Mutating a nanobody against a HicA family toxin

The starting design is a 115-residue nanobody that sits against the C-terminal end of its target, a type II toxin-antitoxin system HicA family toxin from Methanomicrobiales. Every structure and outcome here is computed, not measured.

Target: MGTRKNRAIQRALLKKGFQQHNSKDIKLTLYHNGKKTRIVTWVSHGTKEISDKLIGIMAKQLKIEKSEFEDLVDCALSEQGLIDIYLDRWIQF

Starting binder: QLQLVESGGGLVQAGGSMRLSCAASRNIVGYSMGWHRQAPGKQRELVAKIYRSSPDYADSVKGRFTISRDNTKNTVYLQMNSLKVEDTAVYYCAALISRDGEPYWGQGTQVTVSS

Modelled complex:
């Protein structure tokens, strides 16, 4: 499982409270309880698949482990589960 | 708006014990509660935190400090044992909740450990 479809990642994050802003790259910002957070990740427009290395970079941008990012995309980790990680680890968002 | 007030600081000899309290102005259920400290000339650092019933500690204080909370009293405690001179700092109570994402801070209480 070295790569994932870019659109699948985008769709999964949009279900988890992220909002998309299109420009040179696609910016995905987490909103929670209607409030914009500082949690942001990026994907390229022209890439159909996201490499395992880029998945790791996106996880770091979300301030979580790569396995937790994969769980988020696979719907094993909920939006509230992500927020709980931040609260449990004292991560400002 | 949540207000936090620390108490219990003061002067203590190395090897001694001290208990800090943090009284919250409202219900703290759902908050991640933490104790930070700032020594002169240093950056503020997280010392201990507790979310629900799961505490965690900075390596420098593991085994010596215990964080606890009493949600019925809206109070968080930091029990500090085997105190060292390097524990000298202003200790701040802090709170984080999903609604805000930014911490609420108390005003701090001075802890001075003398040799």
């Amino acid at each position: 499982m070295g790569t994932r479809k870019n659109r699948a990642i985008q769709r999964a994050l949009l279900k988890k409270g992220f909002q998309q802003h299109n420009s040179k790259d696609i910016k995905l910002t987490l909103y929670h309880n209607g409030k914009k957070t500082r949690i942001v990740t990026w994907v390229s427009h022209g890439t159909k698949e996201i490499s395992d290395k880029l998945i790791g970079i996106m996880a770091k941008q979300l301030k979580i482990e790569k396995s937790e990012f994969e769980d988020l995309v696979d719907c094993a980790l909920s939006e509230q589960g992500l927020i709980d990680i931040y609260l449990d680890r004292w991560i400002q968002f | 708006q949540l207000q936090l007030v620390e108490s219990g600081g003061g002067l203590v000899q190395a090897g001694g014990s001290m208990r800090l309290s943090c009284a919250a102005s409202r219900n703290i259920v759902g908050y991640s509660m933490g104790w930070h400290r700032q020594a002169p000339g240093k950056q503020r650092e997280l010392v201990a935190k507790i979310y629900r019933s799961s505490p965690d500690y900075a390596d420098s204080v593991k085994g010596r400090f215990t964080i606890s909370r009493d949600n019925t009293k809206n109070t968080v405690y930091l029990q500090m044992n085997s105190l060292k001179v390097e524990d000298t700092a202003v200790y701040y109570c802090a709170a984080l909740i999903s609604r805000d994402g930014e911490p609420y801070w108390g005003q701090g209480t001075q802890v001075t450990v003398s040799s």

Numbering runs sequentially along each chain rather than by an antibody scheme. The target's Trp90 lies among binder residues Ser32, His36, Leu46, Lys49, Ala94 and Leu96. From CDR2, Lys49, Tyr51 and Arg52 meet the target helix carrying Asp84, Leu87 and Asp88. In CDR3, Asp100 and Glu102 form salt bridges with target Lys35 and Arg38, Gly101 hydrogen-bonds to the backbone of target Phe93, and Pro103 rests against target Gln92.

Each mutant is built on the running best, initially this design, and compared with it.

1. G34L/R52G likely disfavors complex formation, and strongly. Binder Gly34 grazes target Trp90 and Arg52 pairs with target Asp84, but the mutant cannot be placed reliably. Leucine may crowd the tryptophan, though the two mutations cannot be judged separately here.

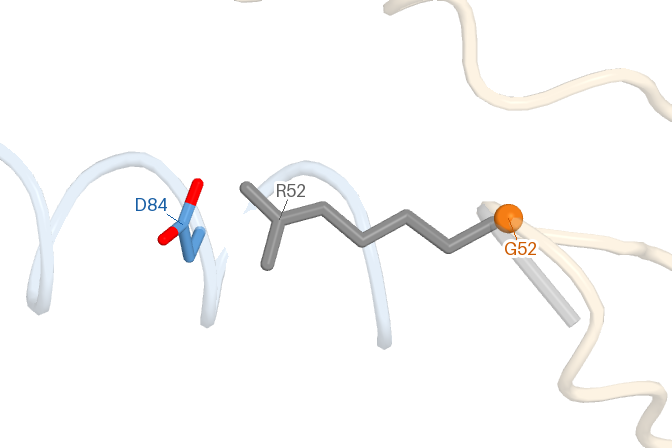
R52G laid onto the earlier pose near target Asp84, with the old side chain in gray, the new residue in orange and the target in blue. Dashes in these pictures mark polar contacts in a single prediction; some don't hold up in repeat predictions, and the text doesn't count them.

2. R52H vs. the running best: predicted to be about equivalent. The salt bridge to target Asp84 disappears, and histidine finds no lasting contact, which suggests that this charge pair is dispensable. With no gain, the binder keeps Arg52.

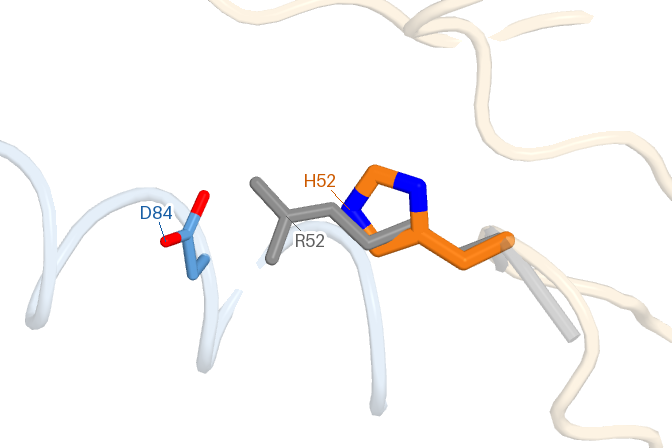
R52H beside target Asp84.

3. With G101A/E102L, the predicted association seems to deteriorate. No dependable pose emerges. Leucine cannot replace glutamate's salt bridge to target Arg38, and alanine may strain the backbone bond to target Phe93, so either could be responsible.

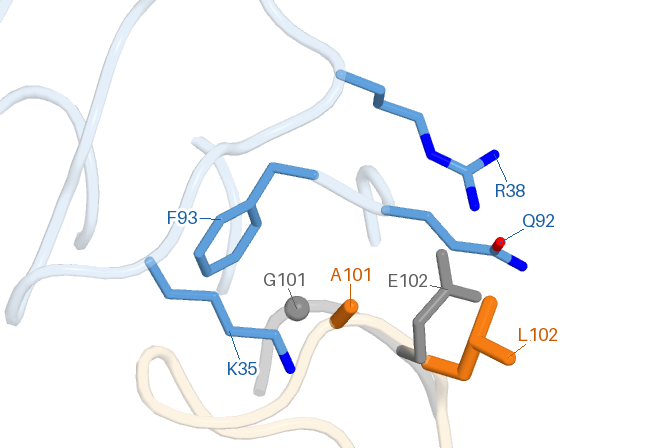
G101A/E102L laid onto the earlier pose, with target Lys35, Arg38, Gln92 and Phe93.

4. Computed binding verdict, Y51M in the binder: much worsened. Tyrosine hydrogen-bonds to target Asp84 and lies against it, Leu87 and Asp88. The mutant's placement is uncertain, but flexible methionine lacks both the hydroxyl and the flat ring that appear to suit this helix.

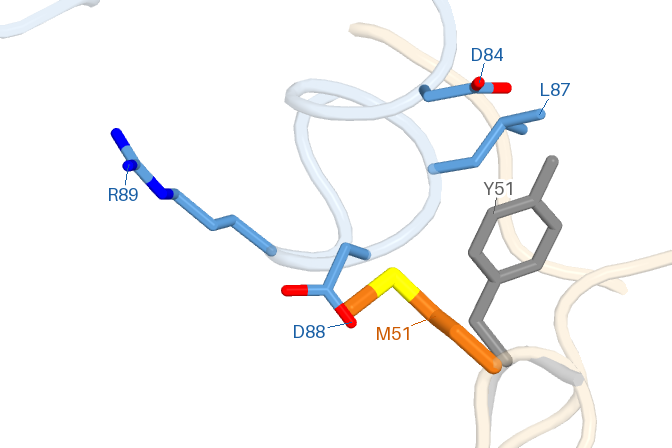
Y51M overlaid on the earlier pose, with target Asp84, Leu87, Asp88 and Arg89.

5. Our model suggests that G101D hinders recognition of the target. Glycine bonds backbone to backbone with target Phe93, whereas the aspartate mutant has no trustworthy pose. Such a close approach may leave little room for a side chain.

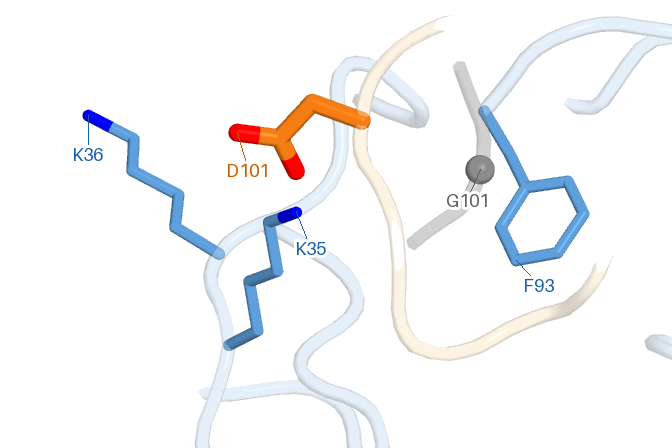
G101D laid onto the earlier pose, with target Lys35, Lys36 and Phe93.

6. P103D is predicted to strongly disfavor complex formation. Proline leans on target Gln92, and with aspartate the complex is left unresolved. A plausible cause is the cost of partly burying a charge where a nonpolar ring sat.

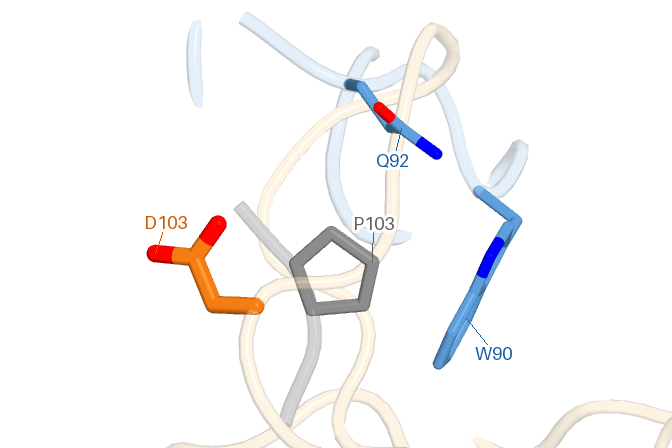
P103D overlaid on the earlier pose, with target Trp90 and Gln92.

7. P103V vs. the running best: predicted to be far stronger. Valine keeps the contact with target Gln92 and also reaches Trp90, probably improving the hydrophobic enclosure of that ring. Elsewhere, binder Ser98 now meets target Leu87 and the backbone of binder Arg99 bonds to target Asn33, while binder Asp100 loses its salt bridge to target Lys35. This mutant becomes the running best.

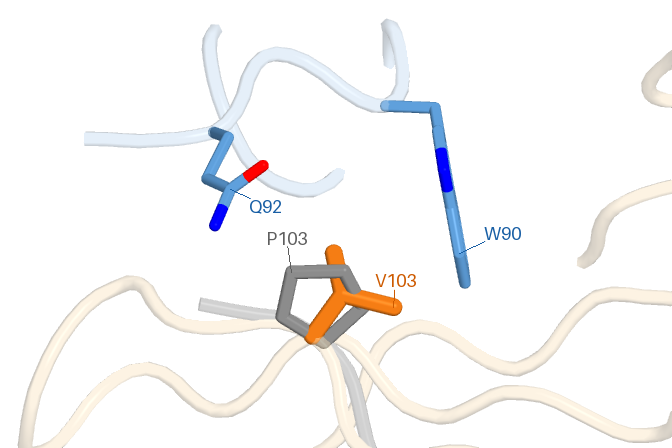
P103V beside target Trp90 and Gln92.

8. With S32A/M33L/S98A, the modelled association seems to improve. Binder Ala32 gives up serine's hydrogen bond to the backbone of target Leu87 but stays against Leu87 and Trp90. Binder Leu33, like methionine, only brushes target Trp90. Binder Ala98 trades packing on target Leu87 for glancing contacts, and binder Arg99 loses its bond to target Asn33. These contacts don't explain the gain, and all three mutations carry forward together.

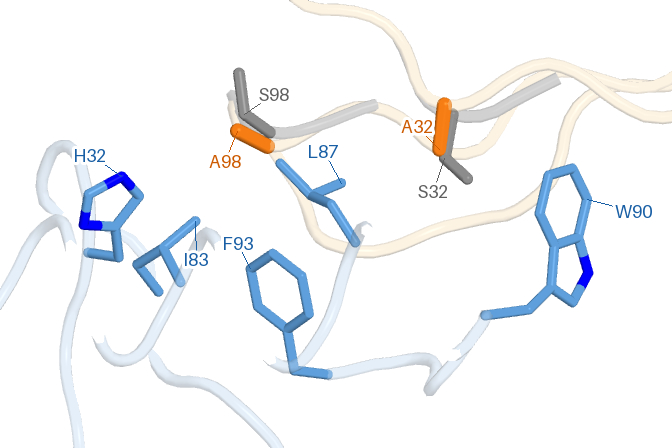
S32A/S98A with target His32, Ile83, Leu87, Trp90 and Phe93.

9. Predicted binding verdict, G101P in the binder: greatly worsened. The backbone bond to target Phe93 gives way to one with Gln92. Although binder Ala98 gains contact with target Phe93, binder Glu102 loses target Arg38 and binder Val103 leaves target Trp90. Proline's rigid ring and missing amide hydrogen probably force the loop to sit differently.

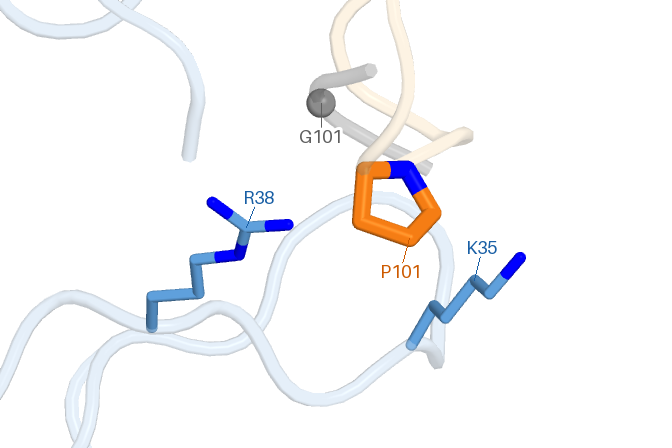
G101P with target Lys35 and Arg38, the old binder laid onto the new pose.

10. Our model suggests that L33Q/I97F/G101V severely hinders recognition. Binder Leu33 and Ile97 only skim the target, while Gly101 holds the backbone bond to target Phe93. No reliable pose results. Valine fits the pattern of trouble at position 101, but its companions may contribute.

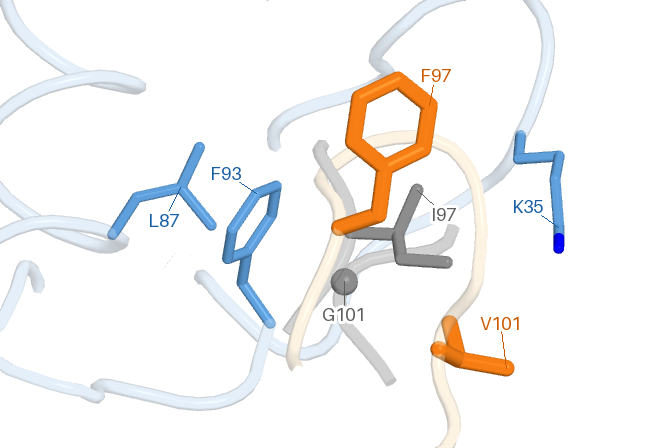
I97F/G101V with target Lys35, Leu87 and Phe93.

11. K49H/D100I/E102I likely disfavors complex formation by a wide margin. In the running best, Lys49 bonds to the backbone of target Asp88, Asp100 contacts target Lys35, and Glu102 engages target Lys35, Arg38 and Gln92. The mutant has no convincing placement. Removing two acids beside basic target residues is plausibly costly, as is losing lysine's reach.

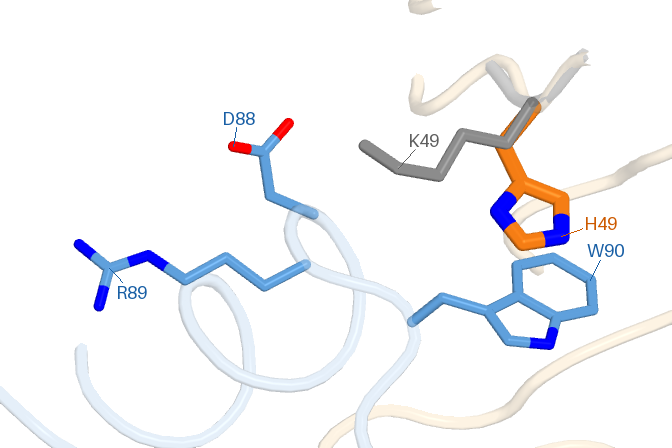
K49H laid onto the earlier pose, with target Asp88, Arg89 and Trp90.

12. L33M/K49E/V103L vs. the running best: predicted to be far weaker. Binder Met33 and Leu103 keep their predecessors' contacts, while Glu49 bonds to target Trp90 instead of the Asp88 backbone. CDR3 gains contacts, but binder Tyr51 loses target Asp84 and binder Ala32 loses target Leu87. Charge reversal beside an acidic helix is the natural suspect, though it is not tested alone.

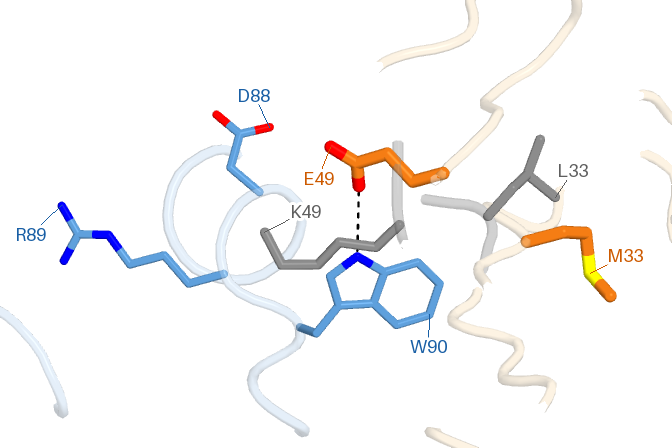
L33M/K49E with target Asp88, Arg89 and Trp90.

13. With R52G, the computed association seems to deteriorate. The salt bridge to target Asp84 goes, and nothing replaces it. Histidine loses the same bridge harmlessly in an earlier background, so the cost may instead come from glycine loosening CDR2.

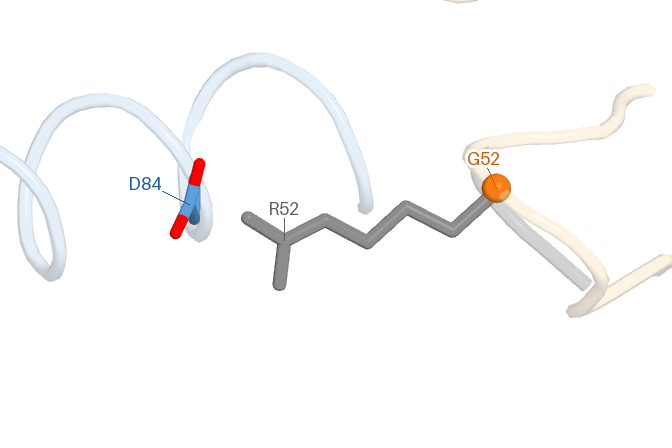
R52G beside target Asp84.

14. Modelled binding verdict, Y31D/I97L in the binder: improved. Binder position 31 makes no stable contact before or after, and Leu97, like isoleucine, just grazes target Leu87 and Phe93. Next door, however, binder Ala98 gains a backbone bond to target His32 and packing against Leu87, and binder Arg99 regains its bond to target Asn33. CDR3 may be settling more favorably, though neither mutation can take sole credit. Both join the running best.

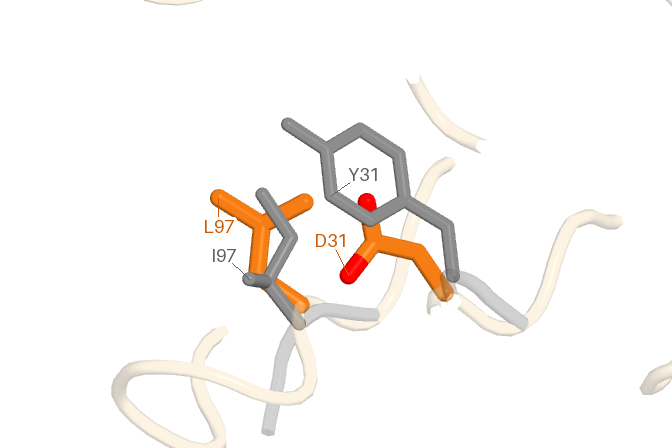
Y31D/I97L, with no target residue near enough to draw.

15. Our model suggests that G34Y/K49M/G101M sharply hinders recognition. Large side chains replace the glycines next to target Trp90 and Phe93, and methionine cannot make lysine's hydrogen bond to target Asp88. With no credible pose, the causes stay entangled.

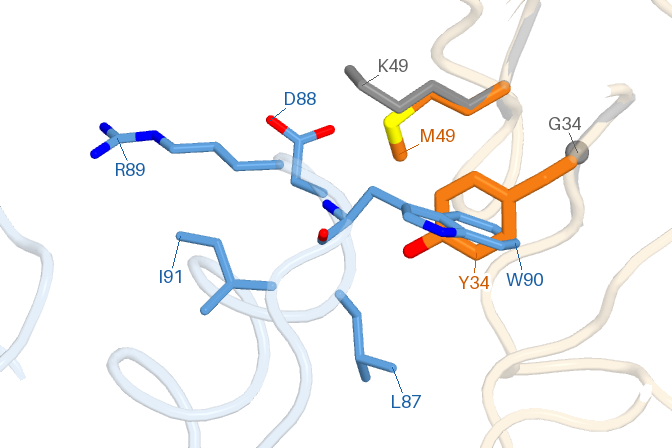
G34Y/K49M overlaid on the earlier pose, with target Leu87 through Ile91.

16. V29A/R99T likely leaves complex formation about unchanged. Binder position 29 has no lasting contact either way, and Thr99 preserves the bond to target Asn33. That bond uses the binder's backbone, which may explain the tolerance. Neither mutation is kept.

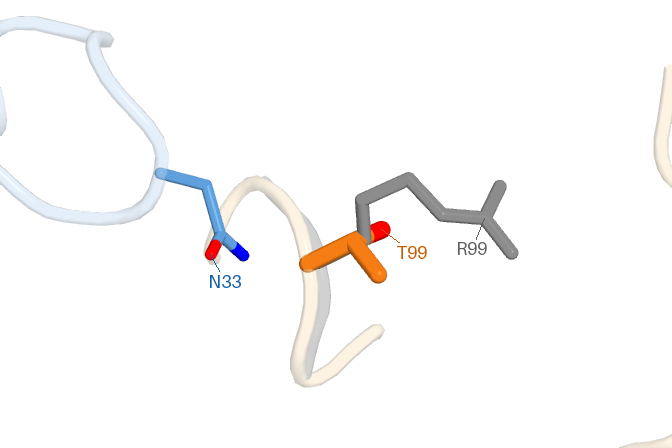
R99T beside target Asn33.

17. G101W/E102Q vs. the running best: predicted to be much weaker. Tryptophan spreads over target His32, Lys35, Thr37 and Phe93 and bonds to the Phe93 backbone. However, binder Gln102 loses glutamate's links to target Arg38 and Gln92, and binder Leu46, Leu96 and Ala98 lose contacts with target Trp90, Gln92 and His32, respectively. The new packing apparently cannot repay that disruption.

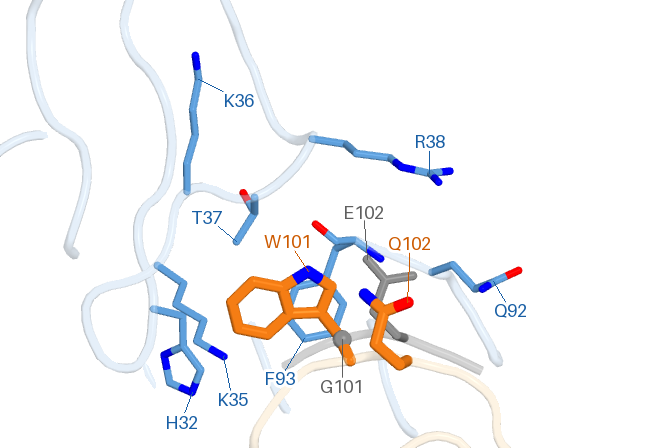
G101W/E102Q with target residues including His32, Lys35, Arg38, Gln92 and Phe93.

18. With G101A, the predicted association seems to weaken. Alanine touches target Phe93 but loses the backbone-to-backbone bond, and binder Val103 slips off target Trp90. Even a methyl group appears to be too much here.

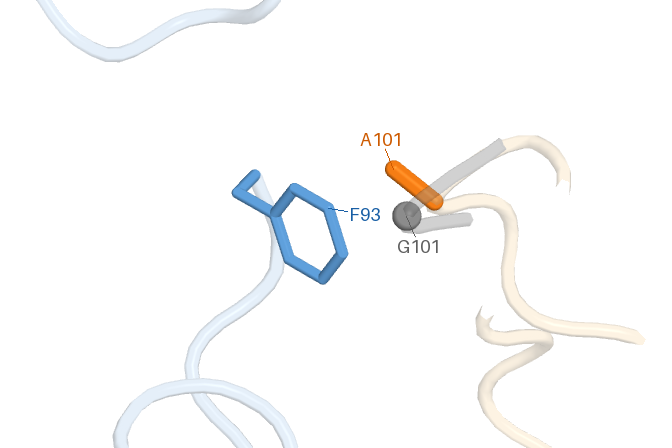
G101A beside target Phe93.

19. Predicted binding verdict, G30W in the binder: steady. Tryptophan, like glycine, only skims target Leu87, suggesting that its bulk lies mostly outside the interface. The mutation is not kept.

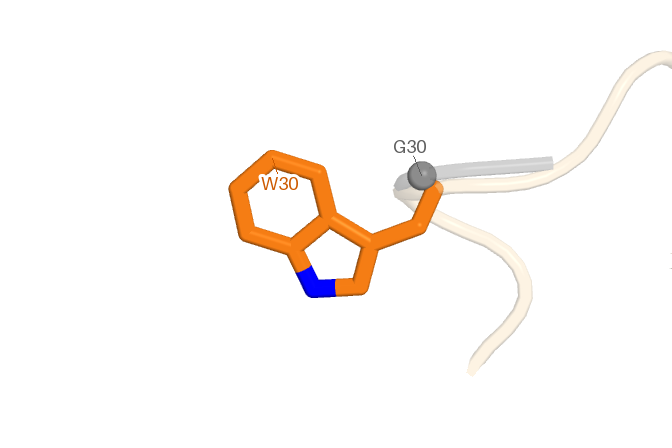
G30W, with no target residue close enough to show.

The best design overall is mutant 14, carrying Y31D/S32A/M33L/I97L/S98A/P103V. It is predicted to bind far better than the starting design, and its interface is modelled with confidence.

Final binder: QLQLVESGGGLVQAGGSMRLSCAASRNIVGDALGWHRQAPGKQRELVAKIYRSSPDYADSVKGRFTISRDNTKNTVYLQMNSLKVEDTAVYYCAALLARDGEVYWGQGTQVTVSS

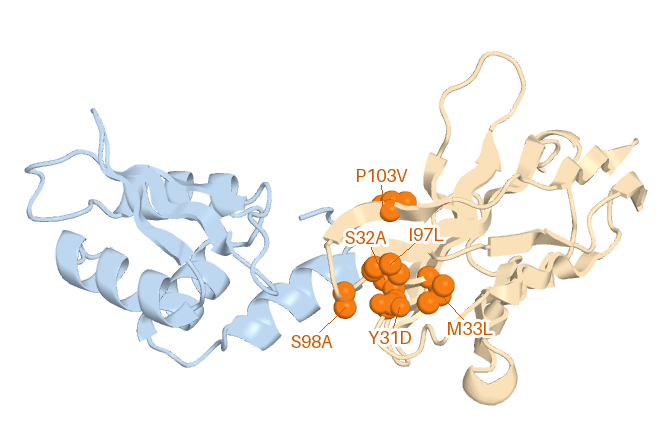
The final complex, with the target pale blue, the binder pale orange and side chains that differ from the start as orange spheres.

What does this target want from a binder? The predictions favor a largely nonpolar cradle for its Trp90, formed by binder Ala32, His36, Leu46, Lys49, Ala94, Leu96 and Val103. The small, branched valine at 103 is the only gain traced to a single mutation. Along the target's acidic helix, they favor tyrosine at binder position 51, with its ring and hydroxyl, and probably a long, positive hydrogen-bond donor at 49. Binder position 52 accepts arginine or histidine.

In CDR3, the predictions favor glycine at 101, pairing with the backbone of target Phe93. Glutamate at 102 suits target Arg38 and Gln92, although it is never changed alone. Backbone bonds from binder positions 98 and 99 to target His32 and Asn33 accompany some gains but do not guarantee one. Binder positions 29, 30 and 99 tolerate the substitutions tried.

The predictions argue against giving binder position 101 a side chain, and against aspartate at 103, methionine at 51 or glycine at 52. Bulk at 34 and replacements for Lys49 also look risky, though that evidence comes only from combined mutations.